# Designing an antibody against an SgcJ/EcaC family oxidoreductase

The target, an SgcJ/EcaC family oxidoreductase from Pseudomonas: MKGITLLALLALPFAAHATPQCPAKPDVASLFDRWNAALLTGEPAQVAATYGADAVLLPTLSNRVRMTHDERLDYFQHFLANKPSGRIVSRTSQAACDSALDAGIYEFTFATTGETVQARYSFNYRWDGQQWLIASHHSSLMPEAAH

The starting antibody Fv, numbered sequentially along each chain: VH: QVQLQQSDAELVKPGASVKISCKASGYNSIGIFMHWVKQKPEQGLEWIGYILTEVGYTKYNEKFKGKATLTADKSSSTAYMQLNSLTSEDSAVYFCKMSSGKYWGQGTTLTVSS VL: DIVMTQSQKFMSTSLGNRVSVTCKASQNIGNKLAWFQQKPGQSPKTLIYSASTRQSGVPDRFTGSGSGTDFTLTINNVQSEDLAEYFCQQNDNGRYTFGGGTKLEIK

Co-folded model of the target and the binder:
Amino acid sequence: MKGITLLALLALPFAAHATPQCPAKPDVASLFDRWNAALLTGEPAQVAATYGADAVLLPTLSNRVRMTHDERLDYFQHFLANKPSGRIVSRTSQAACDSALDAGIYEFTFATTGETVQARYSFNYRWDGQQWLIASHHSSLMPEAAH
Amino acid sequence: QVQLQQSDAELVKPGASVKISCKASGYNSIGIFMHWVKQKPEQGLEWIGYILTEVGYTKYNEKFKGKATLTADKSSSTAYMQLNSLTSEDSAVYFCKMSSGKYWGQGTTLTVSS
Amino acid sequence: DIVMTQSQKFMSTSLGNRVSVTCKASQNIGNKLAWFQQKPGQSPKTLIYSASTRQSGVPDRFTGSGSGTDFTLTINNVQSEDLAEYFCQQNDNGRYTFGGGTKLEIK
């Protein structure tokens, strides 16, 4: 009666046929911290790796929208030259099943010059089945009064 | 080894406008801040504003809003400062300075004289 | 507006001495302070940024110290070429104000 361990066959990995399920709700502060830590490495490839393959970047210091991995890499190759680091000034966040929004104001400090700049930002994150990646990132400098 | 070359001294009448140039040799870079600074004898230095030359974004000292207008031409690597409605209080030496550079421009002397 | 105060307008010293130029901010600016040197008849040049970091090519006899509201530029072993005016500047939150300057004379 031992050879038909039917329970063993019932123990086949359920995950092999899993339908999409909501991942654990992300901590958007830790997602920002990972992106910011990537800036601090000084390695454009590490920053670009936090973005999904089809991610859209509307960057702080360039008027050109970056739509491909190579375009995002090119932006960060130049952006990192002055060793930026980010700090959240204010944050609002929302989460859904496979997406999360982090939006507000952050400030960059450029270590090589001591310059600071504030920008309004949004990060839209998407779960790809394994990790949270940036799907869209908009960063705009604070407006000046007209005239 | 970026060098900043400013336009020549200006002598102008009250009420006029002037445009001072600052040419940076040998660069085109994302994230370069070009600052403008005013120096009057015995009054020290005043920050006017900066331009992020790649994107044209400007930030001004409140005192100089409406007085100064900062622009840049990326194709010639030249930043400009226009000063409007000139008075004798605008007589000064004006410097440009890159955020990443040790050296400032040589200065442009503006004399506003009736 | 953040007011930067350099309480001494003039300082006199001899070659080889140590001098300290002080600068006080009207509010906490962290380490967001720069020091500039302007020799007679010349444009200013950057000595120190982020309170204590020397700009490339600045001699190590120049040191910056302090944080928050009280800052010091120290010149060790003063040389004749150090005859200049020295300015502090804060750059906290993208606003920039200068101290009034300190003129160093060398006897």

Every structure and binding outcome here is predicted, and none has been measured.

## Round 1

Problem: With the starting design as the template, what do heavy Phe33Gln, light Tyr49Arg and light Gly94Tyr do?

Solution: Predicted affinity is far lower, and no reliable pose emerges. In the template, heavy Phe33 rests against target Phe110 and Glu115, light Tyr49 hydrogen-bonds to the target Thr112 backbone, and light Gly94 has no lasting contact. Losing two aromatic contacts may explain the drop.

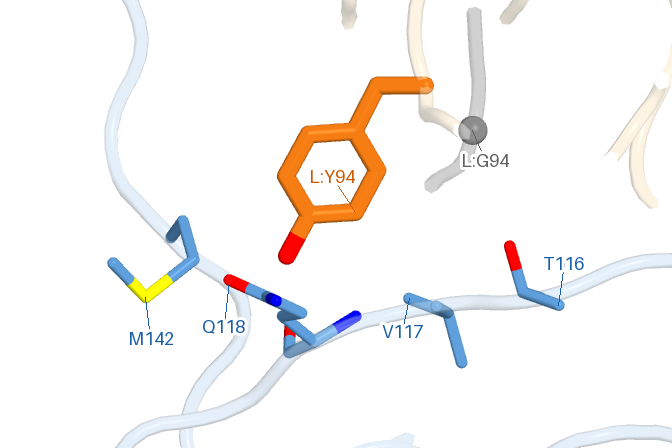
Light Gly94Tyr is overlaid on the earlier pose, with the old side chain gray, the new one orange and target Thr116, Val117, Gln118 and Met142 blue. In every panel, a dashed line is a polar contact in that particular model; only those that persist from model to model count as bonds in the text.

## Round 2

Problem: How does the template respond to heavy Phe33Tyr and light Lys32Glu?

Solution: The pair is predicted to weaken binding sharply, leaving the pose uncertain. Light Lys32 forms a salt bridge with target Glu107, which glutamate could repel. The hydroxyl added at heavy 33 may also fit poorly beside target Phe110.

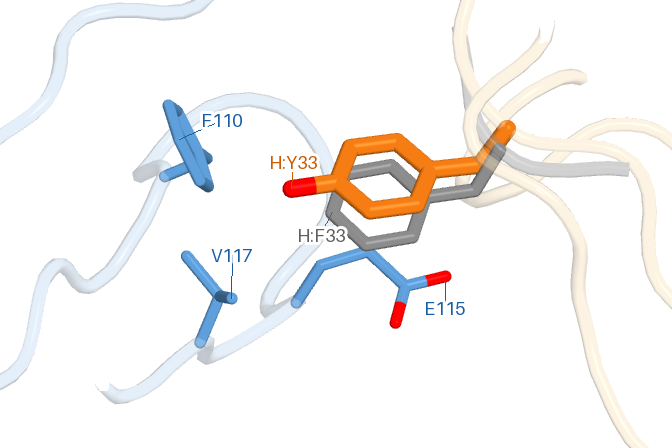
Heavy Phe33Tyr is overlaid on the earlier pose near target Phe110, Glu115 and Val117.

## Round 3

Problem: What follows from light Lys32Arg, Asn93Gly and Tyr96Val?

Solution: The modelled interface improves, and this becomes the template. Light Arg32 trades the salt bridge for packing against target Thr109, while light Val96 gives up tyrosine's hydrogen bond to target Glu115. Light Gly93 gains a backbone hydrogen bond to target Thr116, perhaps because glycine lets CDR-L3 settle closer.

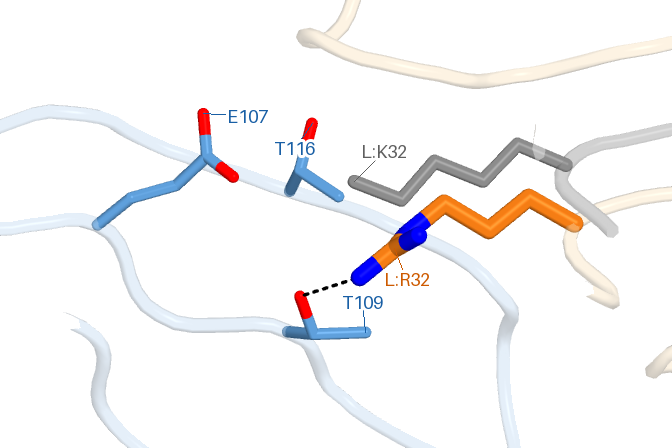
Light Lys32Arg is shown with target Glu107, Thr109 and Thr116.

## Round 4

Problem: What happens with heavy Leu52Ile and Lys102Asp?

Solution: Predicted affinity is lower, so the template stays. In CDR-H2, heavy Ile52 keeps leucine's contact with target Leu61 but misses Leu141, and the backbone bond from light Gly93 disappears. Heavy 102 has no steady contact either way, so any effect of its charge reversal is probably indirect.

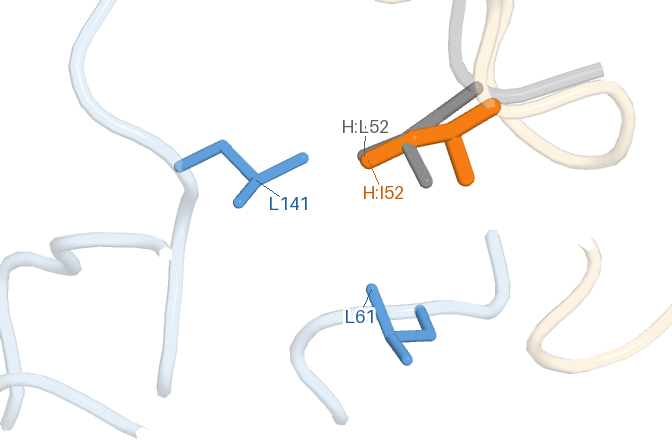
Heavy Leu52Ile is shown with target Leu61 and Leu141.

## Round 5

Problem: How do heavy Tyr50Arg, light Arg32Asn and light Asn91Leu fare?

Solution: They are predicted to be very harmful, and the model cannot place the antibody reliably. Light Asn91 hydrogen-bonds to target Glu115, which a leucine side chain cannot do. The set also shortens light 32, which touches target Thr109, and puts a charge at heavy 50 near target Val117.

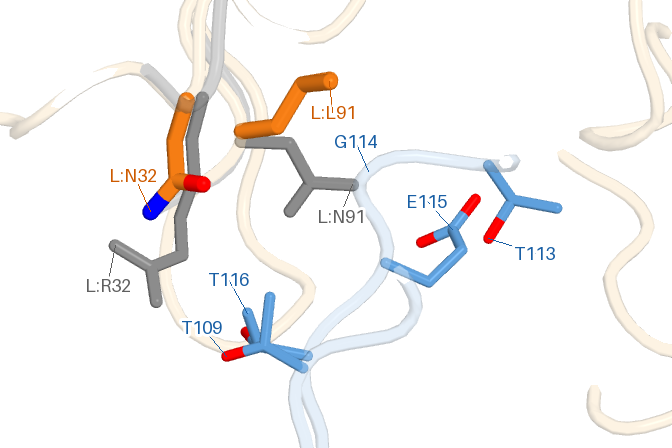
Light Asn91Leu and Arg32Asn are overlaid on the earlier pose near target Thr109, Gly114 and Glu115.

## Round 6

Problem: What comes of heavy Phe33Ile, heavy Ser100Arg and light Asn91Lys?

Solution: The modelled interface deteriorates badly, with no dependable pose. All three original residues touch target Glu115, and heavy Ser100 also bonds to the target Thr113 backbone. Positive charges might seem suited to a glutamate, but these long side chains probably lack room.

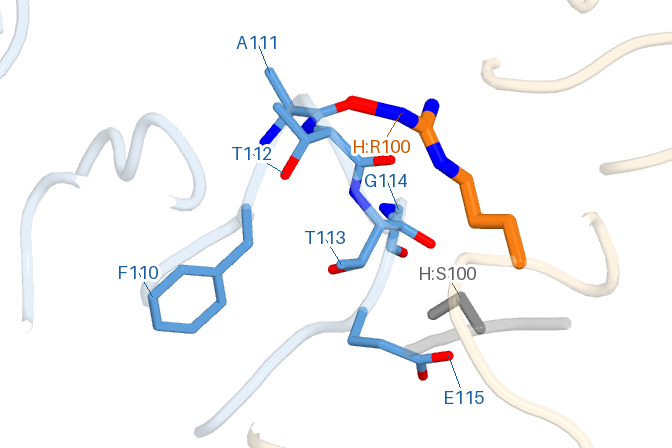
Heavy Ser100Arg is shown beside the target stretch from Phe110 to Glu115.

## Round 7

Problem: What is the effect of heavy Leu52Ile with Gly101Trp?

Solution: The pair is predicted to strengthen binding and is carried forward. Where glycine has no steady contact, heavy Trp101 in CDR-H3 lies against target Thr113 and Gly114 and bonds backbone to backbone with Thr113, as heavy Ser100 now does too. Heavy Ile52 again misses target Leu141, so the broad tryptophan ring is the likelier source of the gain.

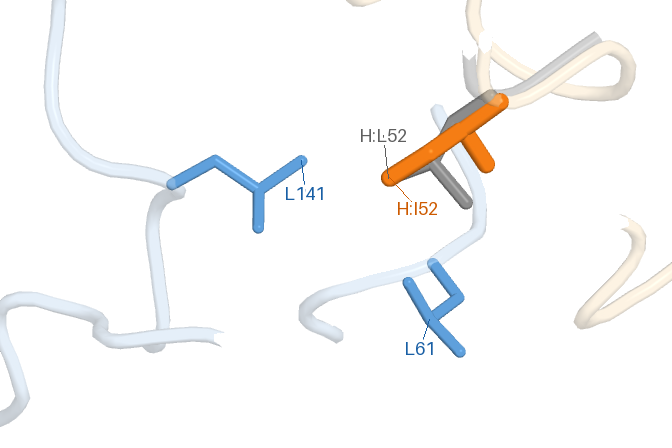
Heavy Leu52Ile appears beside target Leu61 and Leu141.

## Round 8

Problem: How does the template take heavy Ile52Leu, Val55Phe and Tyr57Leu?

Solution: Predicted affinity is much lower, and the pose shifts. Heavy Leu52 still meets target Leu61, but the bulkier heavy Phe55 loses target Asn63. Heavy Leu57 keeps target Leu141 while forfeiting tyrosine's packing and hydrogen bond with Met142. Light Arg32 also ends up near target Arg87, a possible repulsion.

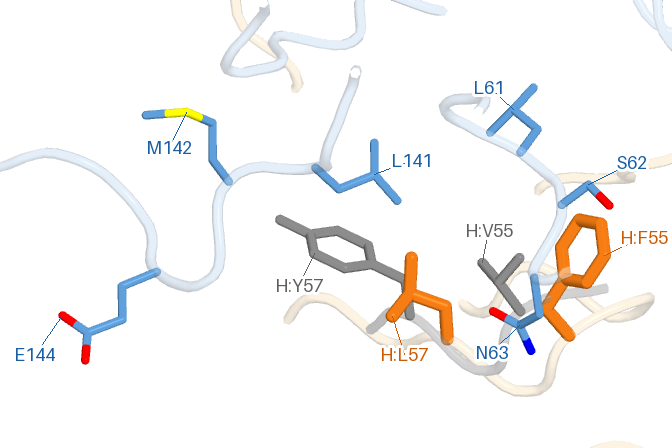
Heavy Val55Phe and Tyr57Leu are shown with target Leu61, Ser62, Asn63, Leu141 and Met142.

## Round 9

Problem: What do heavy Tyr50Phe, heavy Ser99Asn and light Arg32Lys do together?

Solution: They are predicted to be harmless but bring no gain, so the template stands. Light Lys32 regains the salt bridge to target Glu107, while heavy Asn99 touches target Thr113 without serine's hydrogen bond. These may offset each other, and heavy 50 has little contact to lose.

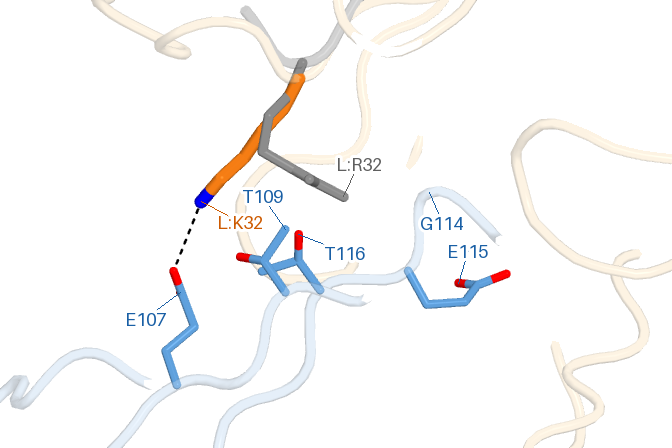
Light Arg32Lys is shown with target Glu107, Thr109 and Thr116.

## Round 10

Problem: Where do heavy Gly31Ala, Phe33Asn and Ser100Thr lead?

Solution: They are predicted to diminish binding greatly, and the pose becomes uncertain. Heavy Gly31 only grazes the target. Asparagine at heavy 33 removes the ring that covers target Glu115 and Val117, and a branched threonine at heavy 100 may crowd target Gly114.

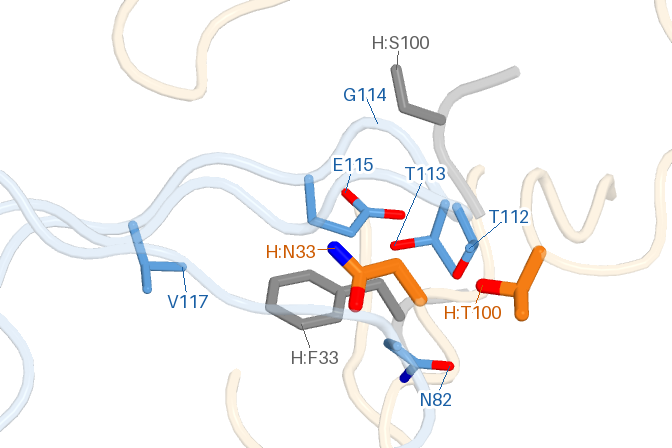
Heavy Ser100Thr and Phe33Asn are overlaid on the earlier pose near target Thr113, Gly114, Glu115 and Val117.

## Round 11

Problem: What results from heavy Ile32Val, Thr53Leu and Ser100Ala?

Solution: Predicted affinity is higher, making this the new template. Heavy Ala100 keeps serine's backbone bonds to target Thr113 and Glu115, so the hydroxyl seems dispensable. Heavy Lys65 now reaches target Glu144, and heavy Trp101 reaches target Thr112. Heavy 32 and 53 have no steady target contact before or after, so the contacts do not reveal which replacement helps.

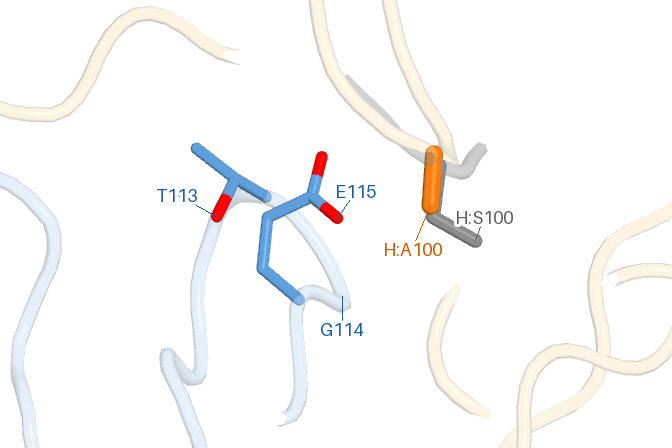
Heavy Ser100Ala is shown with target Thr113, Gly114 and Glu115.

## Round 12

Problem: How do heavy Gly31Ser, Phe33Lys and Ser99Lys affect the template?

Solution: The modelled interface deteriorates severely, and no trustworthy pose remains. Lysines replace both the ring over target Val117 and the small serine against target Thr113. Burying long, charged side chains there may cost more than nearby target Glu115 can repay.

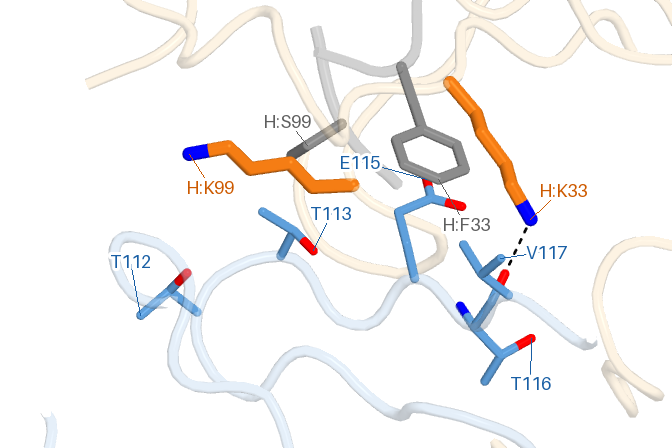
Heavy Phe33Lys and Ser99Lys are shown with target Thr113, Glu115 and Val117.

## Round 13

Problem: What happens with heavy Trp101Gly and light Arg32Lys?

Solution: The pair is predicted to weaken binding and is set aside. Heavy Gly101 loses tryptophan's hold on target Thr112 to Gly114, and heavy Ala100 loses its bond to target Thr113. Light Lys32 touches target Gly114 and is tolerated in round 9, which points to the missing ring as the cause.

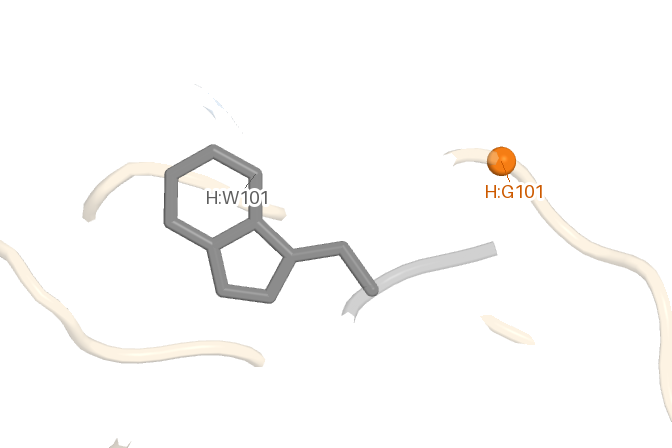
Heavy Trp101Gly is shown with the old binder laid onto the new pose and no target residue near enough to draw.

## Round 14

Problem: What follows from heavy Asn28Leu and light Asn91Ser?

Solution: Predicted affinity is essentially unchanged, and the template is kept. Heavy Leu28 loses asparagine's contact with target His78 at little apparent cost. Light Ser91 preserves the hydrogen bond to the target Gly114 backbone, suggesting that a small polar residue suffices.

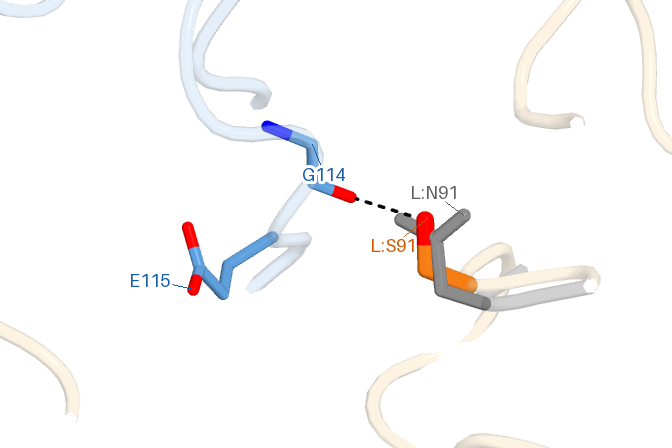
Light Asn91Ser is shown with target Gly114 and Glu115.

## Round 15

Problem: How do heavy Tyr50Gln, Tyr57Val and Trp101Thr fare?

Solution: Together they are predicted to diminish binding steeply. Heavy Gln50 gives up only glancing contacts, but heavy Val57 loses target Met142, and heavy Thr101 merely brushes target Thr112 and Thr113. The smaller side chains probably loosen two separate anchors at once.

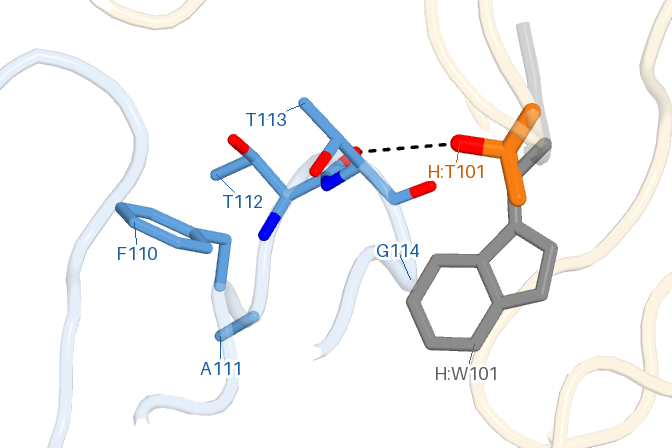
Heavy Trp101Thr is shown with target Thr112, Thr113 and Gly114.

## Round 16

Problem: What comes of heavy Ile30Thr, heavy Glu54Phe and light Gly94Lys?

Solution: Predicted affinity is far lower, so the template stays. Heavy Thr30 keeps target His78 but loses Tyr75, suggesting that this helix prefers a larger nonpolar partner. Heavy Phe54 and light Lys94 make almost no contact, while heavy Tyr60 and Lys65 lose their contacts with target Glu144.

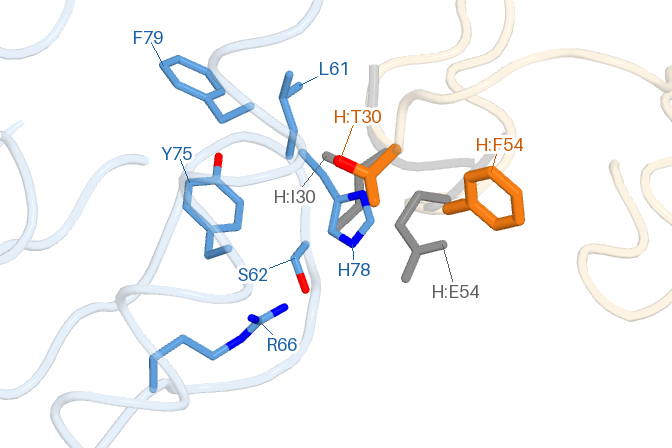
Heavy Ile30Thr and Glu54Phe are shown with target Leu61, Ser62, Tyr75 and His78.

## What the target wants

The best design is the round 11 template, with a confidently modelled interface and far higher predicted affinity than the start. It carries heavy Ile32Val, Leu52Ile, Thr53Leu, Ser100Ala and Gly101Trp, plus light Lys32Arg, Asn93Gly and Tyr96Val.

Its sequence: VH: QVQLQQSDAELVKPGASVKISCKASGYNSIGVFMHWVKQKPEQGLEWIGYIILEVGYTKYNEKFKGKATLTADKSSSTAYMQLNSLTSEDSAVYFCKMSAWKYWGQGTTLTVSS VL: DIVMTQSQKFMSTSLGNRVSVTCKASQNIGNRLAWFQQKPGQSPKTLIYSASTRQSGVPDRFTGSGSGTDFTLTINNVQSEDLAEYFCQQNDGGRVTFGGGTKLEIK

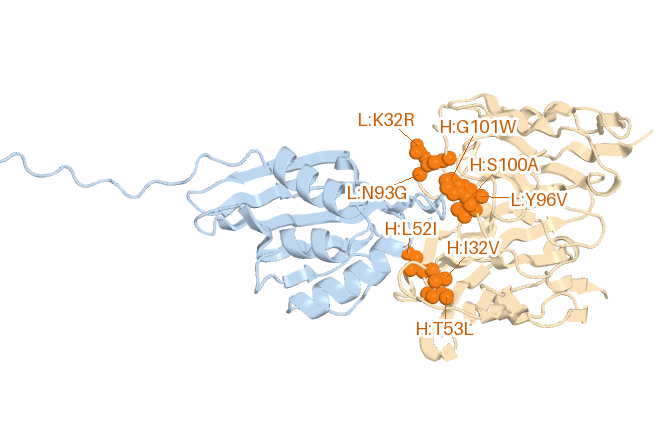
The final complex shows the target in pale blue, the binder in pale orange and side chains that differ from the start as orange spheres.

The predictions favor a close fit around target Thr112 to Glu115, with small residues at heavy 99 and 100, tryptophan at heavy 101 and a small hydrogen-bonding residue at light 91. Heavy His35 bonds to target Glu115, and heavy Phe33 covers Glu115 and Val117.

Elsewhere they favor aliphatic side chains at heavy 30, against target Tyr75 and His78, and at heavy 52 and 55, against target Leu61. Heavy Tyr57 holds target Leu141 and Met142, while heavy Lys65 and light Arg95 form salt bridges with target Glu144.

Because the replacements come in groups, individual blame is inferred. Still, the predictions argue against replacing heavy Phe33, shrinking heavy Tyr57 or Trp101, or forcing long, charged side chains into heavy 99, heavy 100 or light 91.